# Fitting a helical minibinder to phenolic acid decarboxylase

This site on phenolic acid decarboxylase from Arsenophonus mixes aromatic rings and methionines with amides, charged groups and exposed backbone. A binder has to cover the oily parts without stripping water from polar groups and leaving them unpartnered.

The target sequence: MNNFEKHDLTNLVGKHLIYTYENGWQHEIYIKNDSILDYLVCSGSASNRCVKDQSAYIVQIGQNIYKASWTEPTGTSISVILNLRILLLHCNAFFPRWVMDDPQKTACFQNNHINEMEAYRAAGPTYPIEIMDQVATITAADDCCLNNDSVISDATNELTK

The starting minibinder, 63 residues long: SMTEQEFQQKLAKIAFGMWFEQMMAGSAAAGGATREERRRRMQEAEEKAQRQMREVREAYENQ

In silico complex, binder last:
């Protein structure tokens, strides 16, 4: 059994991770501190979706294996397992039906559209929920220090259009 | 008329829609879909996105 402390995030915070799914699509996640993360979807192409300052529940679940969980303003719930021992990421996402019906409505810098996302969530439909379950390889891991607002926003230039 | 920034934003949203559908097709594989079926769904998502992008590009060029 590995010896670890649930709230010891020392080896995770400040990390910038790039991960790649089987189809070659890249995503980025930056663990800004022990409760905040930034992420960028589809960083290897013409991405227009970025989320910054996302509150998340982050815990260590094994030695250098972490779980981060959050709910977007859209009502989408996401949980990722970050296995830094073998450089593997597992993502579980639970999409409300309205997101499945028109995912383009969520394709934005969400921080500027929170009221709009919450309005779609309230209007629904919420059910049936669609579950995504995917494994990705962590293809880059860099230490970028804590509370660094330049990590994700510099990755795509798409945030400035 | 559509600005260049609005044009690029529309293209980016279409690309995101394609990505989303391709990720969901991969999840169907975890649910028992065959590799051939996954590949077909991913290709269909790409073809749909290409059609949508052509439509947006034509509208931008004809304004």
């Amino acid at each position: 059994m590995n010896n670890f402390e649930k709230h010891d995030l020392t080896n995770l915070v400040g990390k910038h991770l790039i991960y790649t799914y089987e189809n070659g699509w890249q995503h980025e996640i930056y663990i800004k501190n022990d409760s905040i993360l930034d992420y960028l979807v589809c960083s290897g192409s013409a991405s227009n979706r970025c989320v910054k300052d996302q509150s998340a529940y982050i815990v260590q679940i094994g030695q250098n294996i972490y779980k981060a969980s959050w709910t977007e303003p859209t009502g989408t719930s996401i949980s990722v397992i970050l296995n830094l021992r073998i450089l593997l990421l597992h993502c579980n996402a639970f999409f409300p039906r309205w997101v499945m019906d028109d995912p383009q409505k969520t394709a934005c810098f969400q921080n500027n559209h929170i009221n709009e996302m919450e309005a779609y969530r309230a209007a629904g439909p919420t059910y049936p929920i669609e579950i995504m379950d995917q494994v990705a390889t962590i293809t880059a891991a860099d230490d970028c220090c804590l509370n660094n607002d330049s990590v994700i926003s510099d990755a795509t230039n798409e945030l400035t259009k | 008329s559509m600005t260049e920034q609005e044009f690029q934003q529309k293209l980016a949203k279409i690309a995101f829609g394609m990505w989303f559908e391709q990720m969901m097709a991969g999840s169907a594989a975890a649910g028992g879909a065959t590799r051939e079926e996954r590949r077909r769904r991913m290709q269909e998502a790409e073809e749909k996105a290409q059609r949508q992008m052509r439509e947006v590009r034509e509208a931008y060029e004809n304004q």

The binder's first helix supplied most of the interface. Its Phe16 lay against target Val41, Arg49, Pro103 and Ala107, its Trp19 met target Trp25 and His27, and its Phe20 and Met24 shared a patch around target Phe95 and Met100. From the second helix, Gln52 hydrogen-bonded to target Gln104.

Each design changed the parent, meaning the best binder so far. All structures and outcomes here were computed, and only experiments could confirm them.

## Design 1

The combination p.Phe16Leu + p.Gly17Ala + p.Phe20Val ranked far worse than the parent. No reliable binding geometry emerged. Smaller side chains probably could not replace the rings that had covered target Val41, Phe95 and Pro103, and a methyl group at binder position 17 may have crowded target Pro103 and Gln104.

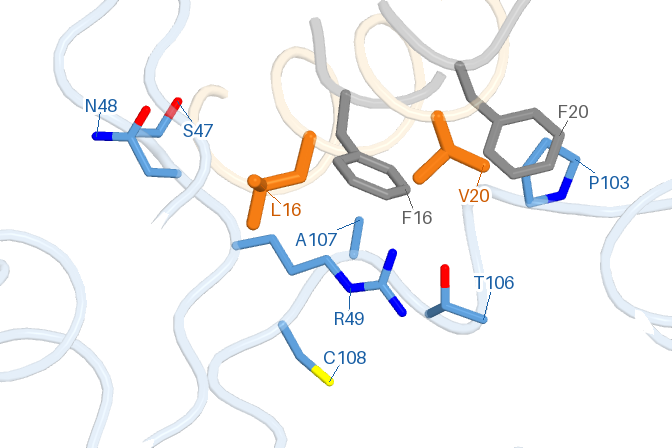
The changes p.Phe16Leu + p.Phe20Val near target Arg49, Pro103 and Ala107, with old side chains gray, new ones orange and target residues blue. These views use one predicted model apiece and draw its polar contacts as dashes; a bond that most other predictions lack is treated as absent in the text.

## Design 2

With p.Ile14Phe + p.Ala15Val + p.Phe16Met, the design was predicted to bind much worse. Its position on the target became uncertain. Binder Ile14 and Ala15 had only grazed the surface, whereas Phe16 was well seated. Flexible methionine may have been a poor substitute for that flat ring, though its bulkier neighbours could also have been responsible.

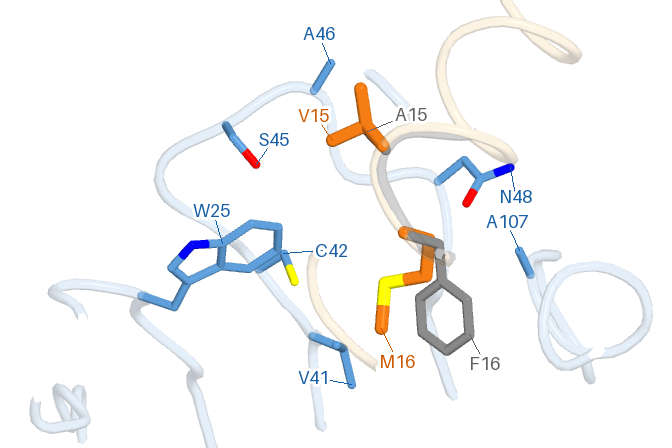
The changes p.Ala15Val + p.Phe16Met, overlaid on the parent's pose near target Trp25, Val41 and Ala107.

## Design 3

The changes p.Gln9Asn + p.Phe16Tyr + p.Gly26Ala were predicted to boost binding, and this design became the parent. Binder Tyr16 kept the phenylalanine's partners and added target Asn48, plausibly because a hydroxyl-bearing ring suits a greasy patch with a polar rim. Binder Asn9 rested on target Leu159, whereas glutamine had brushed Asn48. Position 26 still skimmed target Gln134, to which binder Met23 lost a backbone hydrogen bond. No single change could be credited.

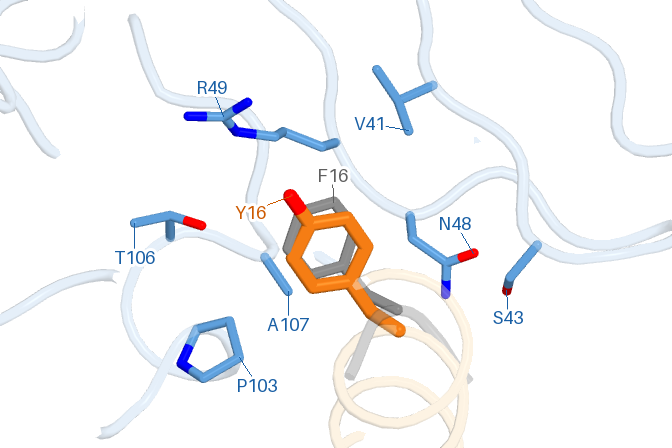
The change p.Phe16Tyr among target Val41, Asn48, Arg49, Pro103 and Ala107.

## Design 4

Together, p.Tyr16Phe + p.Phe20Met + p.Ser27Ala were expected to hurt considerably. With no dependable complex to inspect, the clues came from the parent. Binder Ser27 had hydrogen-bonded to the backbone of target Asp133, which alanine's side chain cannot do, and Phe20 had offered a ring to target Phe95, Val99, Met100 and Pro103.

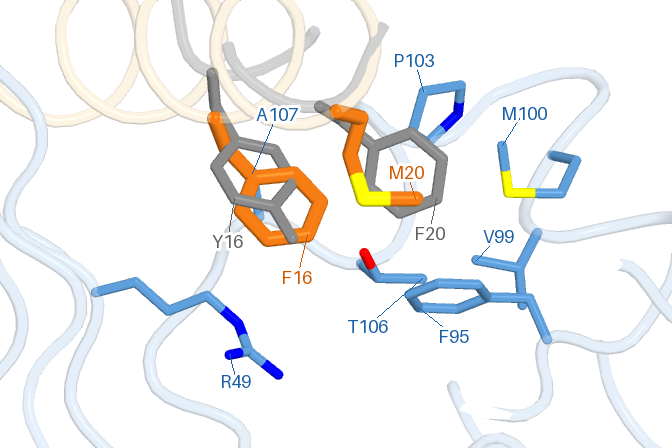
The changes p.Tyr16Phe + p.Phe20Met beside target Arg49, Phe95, Val99 and Pro103.

## Design 5

By the model, p.Met23Lys + p.Met24Phe + p.Gln52Ile made the design far less likely to bind. It could not be placed with confidence. Lysine brought a charge where binder Met23 had met target Tyr21 and Met132, phenylalanine stiffened the side chain facing target Phe95, and isoleucine could not keep the hydrogen bond to target Gln104. Any of these might have been costly.

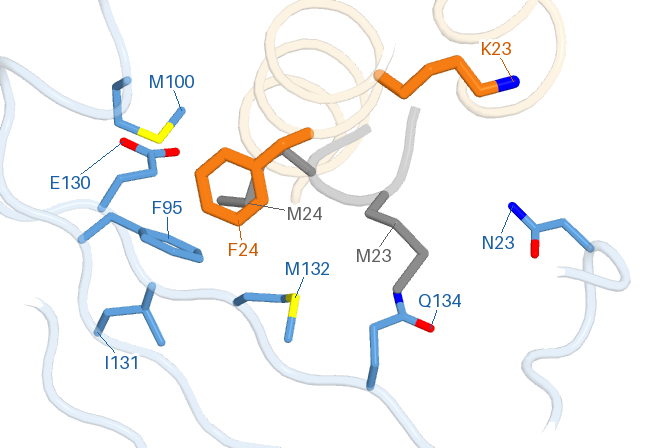
The changes p.Met23Lys + p.Met24Phe, superimposed on the parent's pose near target Phe95, Met100 and Met132.

## Design 6

The set p.Ala15Val + p.Tyr16Gln + p.Met24Arg was predicted to diminish binding sharply. No convincing arrangement was found. Glutamine removed the ring beside target Pro103, while arginine put a charge near target Phe95, Met100 and Met132. Target Glu130 was close, but perhaps could not offset the cost of burying that charge.

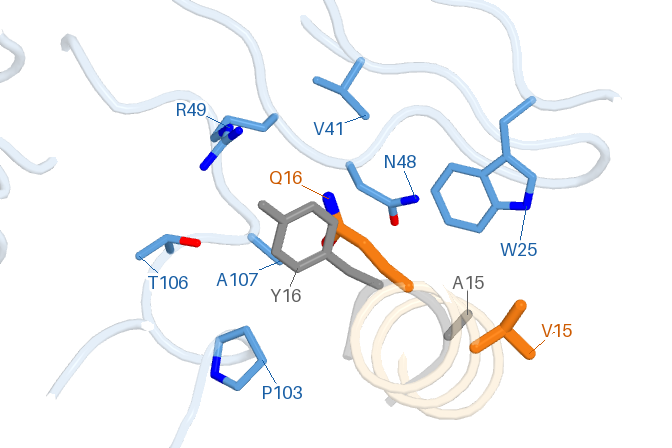
The changes p.Ala15Val + p.Tyr16Gln near target Trp25, Val41, Arg49 and Pro103.

## Design 7

The pair p.Trp19His + p.Ala30Ser ranked better and was carried forward. In the parent, Trp19 had leaned on target Trp25, His27 and Val41. The smaller histidine kept the Trp25 contact and hydrogen-bonded to His27, as tryptophan had in the starting design. Binder Ser30 reached target Asp133, where alanine had made no lasting contact, and Met23 regained its backbone hydrogen bond to target Gln134. A better polar fit may have outweighed the reduced packing.

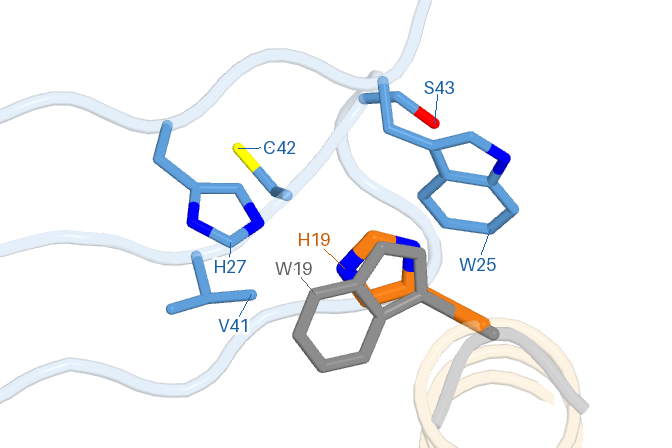
The change p.Trp19His beside target Trp25, His27 and Val41.

## Design 8

A design carrying p.Gln5Val + p.Lys13Val + p.Ile14Ser was predicted to bind far worse. Its interface was left unresolved. Binder Lys13 had lain along target Gln104 and hydrogen-bonded to the backbone of Ala107, while binder Gln5 had touched target Leu159. Valine is short, nonpolar and a weak helix former, so both contacts and helix may have suffered.

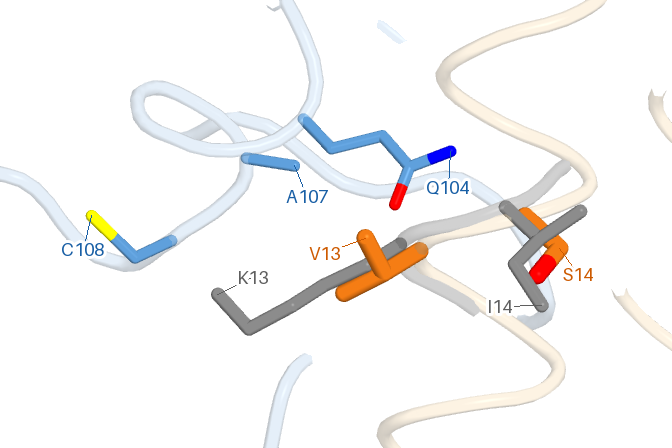
The changes p.Lys13Val + p.Ile14Ser, overlaid on the parent's pose by target Gln104, Ala107 and Cys108.

## Design 9

The changes p.Glu6Gln + p.Ala12Ser + p.Tyr16Phe ranked much worse. The model gave no trustworthy placement. Binder Glu6 and Ala12 had lacked steady partners, which might implicate the lost tyrosine hydroxyl. Yet the starting design had formed an interface with Phe16, so the contacts did not explain so large a drop.

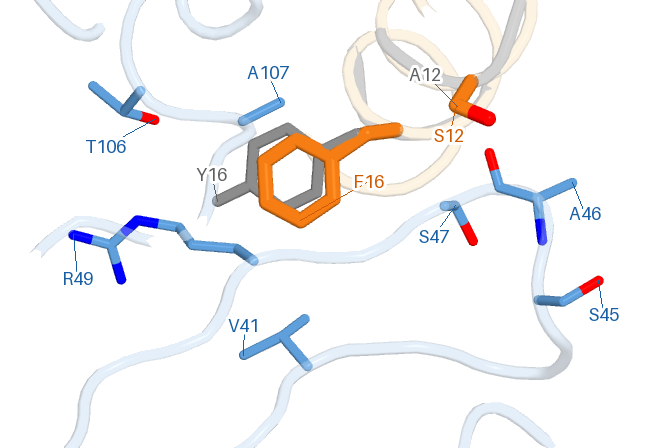
The changes p.Ala12Ser + p.Tyr16Phe, placed on the parent's pose near target Val41, Arg49 and Ala107.

## Design 10

Introducing p.Leu11Tyr + p.Met23Tyr was expected to hurt greatly. No clear binding mode remained. Binder Leu11 had made no regular contact, but Met23 had fitted against target Tyr21, Met132 and Gln134. A rigid ring may not have suited a space that accepted a flexible chain, though an effect from position 11 could not be excluded.

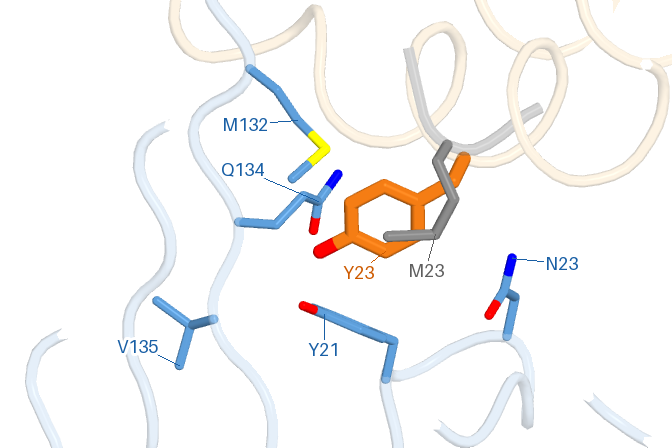
The change p.Met23Tyr, superimposed on the parent's pose among target Tyr21, Met132 and Gln134.

## Design 11

With p.Lys13Ala + p.Ile14Asn + p.Ser27Ala, binding became far less likely, by the model. The predicted complex was unreliable. The alanines removed side chains that had hydrogen-bonded to the target backbone at Ala107 and Asp133. Such directional bonds, spaced well apart along the helix, may have held it in register.

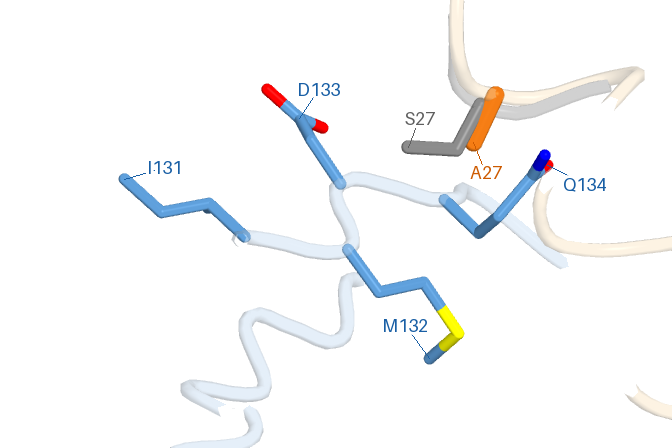
The change p.Ser27Ala, overlaid on the parent's pose beside target Met132, Asp133 and Gln134.

## Design 12

The combination p.Phe20Ser + p.Ala26Tyr + p.Ser30Phe was predicted to diminish binding severely. The binder had no well-defined seat. Small, polar serine presumably left the patch of target Phe95, Val99, Met100 and Pro103 uncovered, and the new rings may have crowded target Asp133 and Gln134.

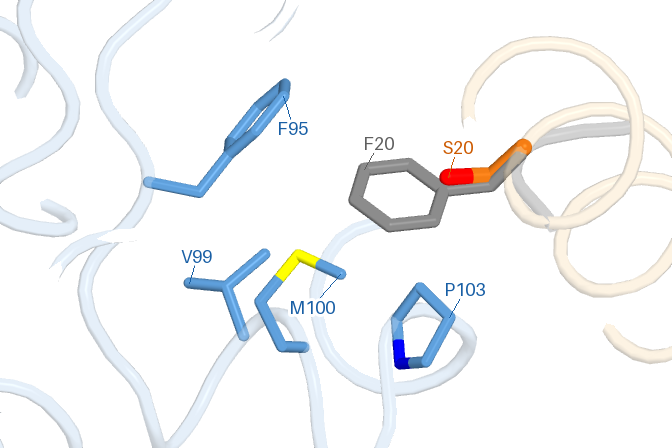
The change p.Phe20Ser with target Phe95, Val99, Met100 and Pro103.

## Design 13

The combination p.Glu4Lys + p.Gln8Glu + p.Gly31Arg was predicted to bind better and became the parent. Binder Gly31 had had no stable partner, but arginine formed a salt bridge with target Glu130 and a hydrogen bond to the backbone of Ile131. Its long reach and positively charged tip suit both roles. Binder positions 4 and 8 still lacked steady contacts, and Met23 lost its backbone bond to target Gln134. Arg31 offered the most visible explanation, although it was never tested alone.

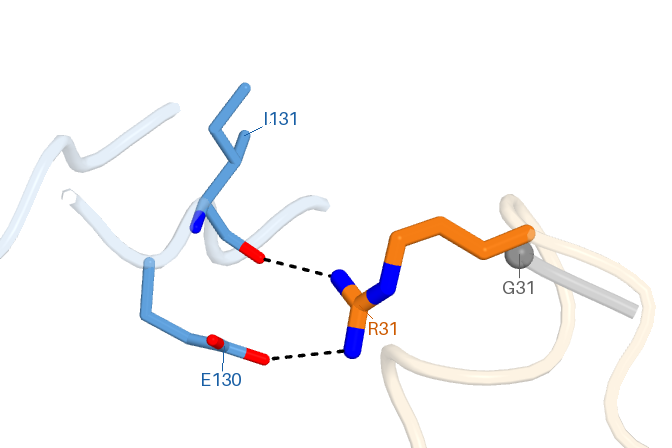
The change p.Gly31Arg next to target Glu130 and Ile131.

## Design 14

A design with p.Gly17Ala + p.Glu21Tyr + p.Met24Ile ranked far worse. Where it would sit was unclear. Binder Met24 had nestled among target Phe95, Met100, Glu130 and Met132, and branched isoleucine may have fitted poorly despite being hydrophobic. Glu21 had had no steady target partner, while alanine again added bulk near target Pro103.

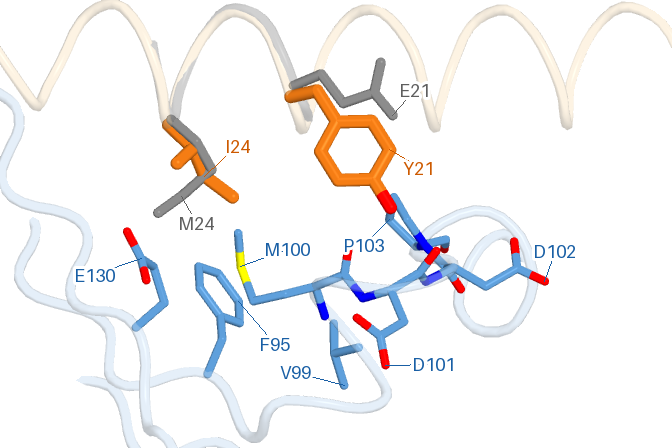
The changes p.Glu21Tyr + p.Met24Ile, placed on the parent's pose near target Phe95, Met100 and Glu130.

## Design 15

The changes p.Lys13Arg + p.Tyr16Leu + p.Ala26Arg were expected to hurt substantially. They yielded no credible complex. Leucine lacked the ring and hydroxyl that had fitted among target Val41, Asn48 and Arg49. The bulky arginines may also have been awkward beside target Ala107 and Gln134, even though binder position 13 kept its charge.

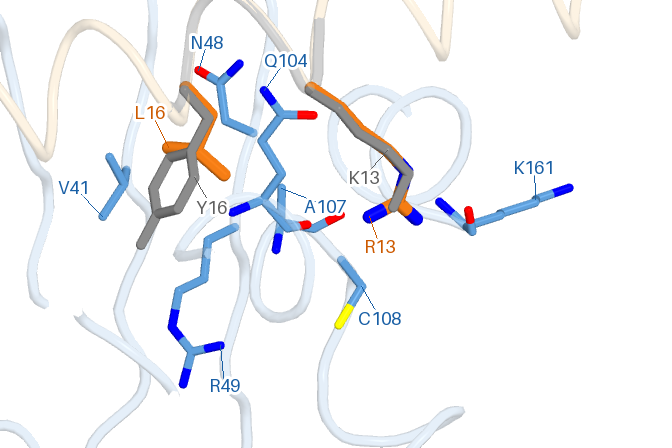
The changes p.Lys13Arg + p.Tyr16Leu, overlaid on the parent's pose near target Val41, Arg49, Gln104 and Ala107.

## Design 16

With p.Lys13Ser + p.Ala15Tyr + p.Met23Thr, the design was predicted to bind much worse. Binder Ser13 made a backbone hydrogen bond to target Gln104 but lost lysine's hold on Ala107. Binder Thr23 left target Tyr21 for Trp25 and Met132 while keeping Gln134, and binder Tyr15 merely brushed target Ser43. Binder His19 lost its bond to target His27. Gains elsewhere, including a hydrogen bond from binder Asn9 to the backbone of target Glu158, apparently did not compensate.

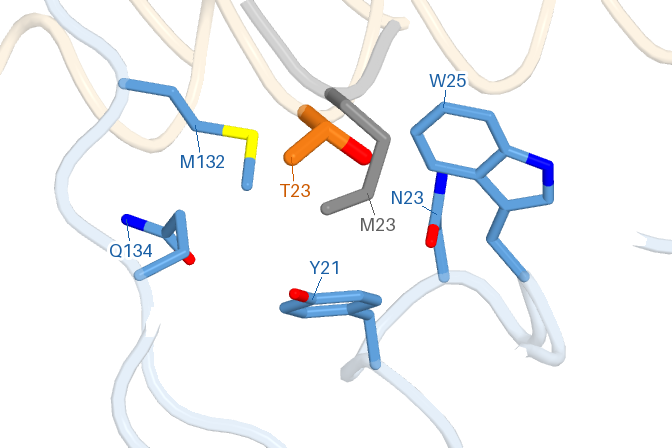
The change p.Met23Thr among target Tyr21, Trp25, Met132 and Gln134.

## What this target wants from a binder

Design 13 was the best overall, ranking far better than the start with a confidently predicted interface. It carried p.Glu4Lys + p.Gln8Glu + p.Gln9Asn + p.Phe16Tyr + p.Trp19His + p.Gly26Ala + p.Ala30Ser + p.Gly31Arg.

Its sequence: SMTKQEFENKLAKIAYGMHFEQMMAASAASRGATREERRRRMQEAEEKAQRQMREVREAYENQ

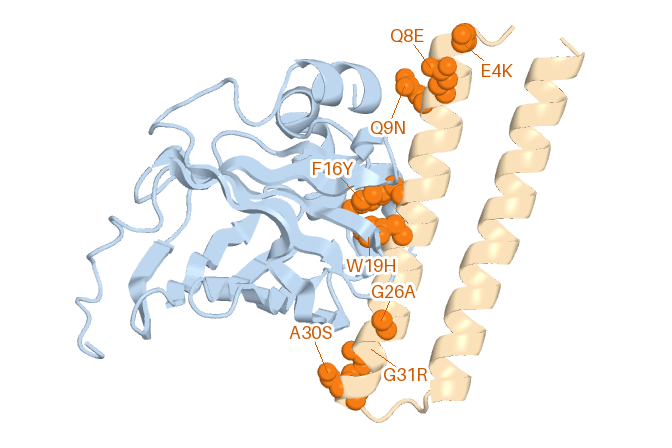
The final complex, with the target pale blue, the binder pale orange and side chains that differ from the start as orange spheres.

The predictions favored a helix with a closely fitted, largely hydrophobic middle. That meant aromatic rings at binder positions 16 and 20, tyrosine by target Asn48 and Arg49 and phenylalanine by target Phe95 and Val99. It also meant flexible methionines at binder positions 23 and 24, facing target Tyr21 and Met100.

Around that core, they favored polar side chains with specific partners: binder Lys13 and Ser27 for the target backbone, His19 for target His27, Arg31 for target Glu130, and Gln52 for target Gln104.

Because changes always came in groups, each preference remains an inference. On that footing, the predictions argued against removing the rings at binder positions 16 and 20, placing charged, branched or aromatic side chains at 23 and 24, and stripping the hydrogen-bonding groups from 13 and 27.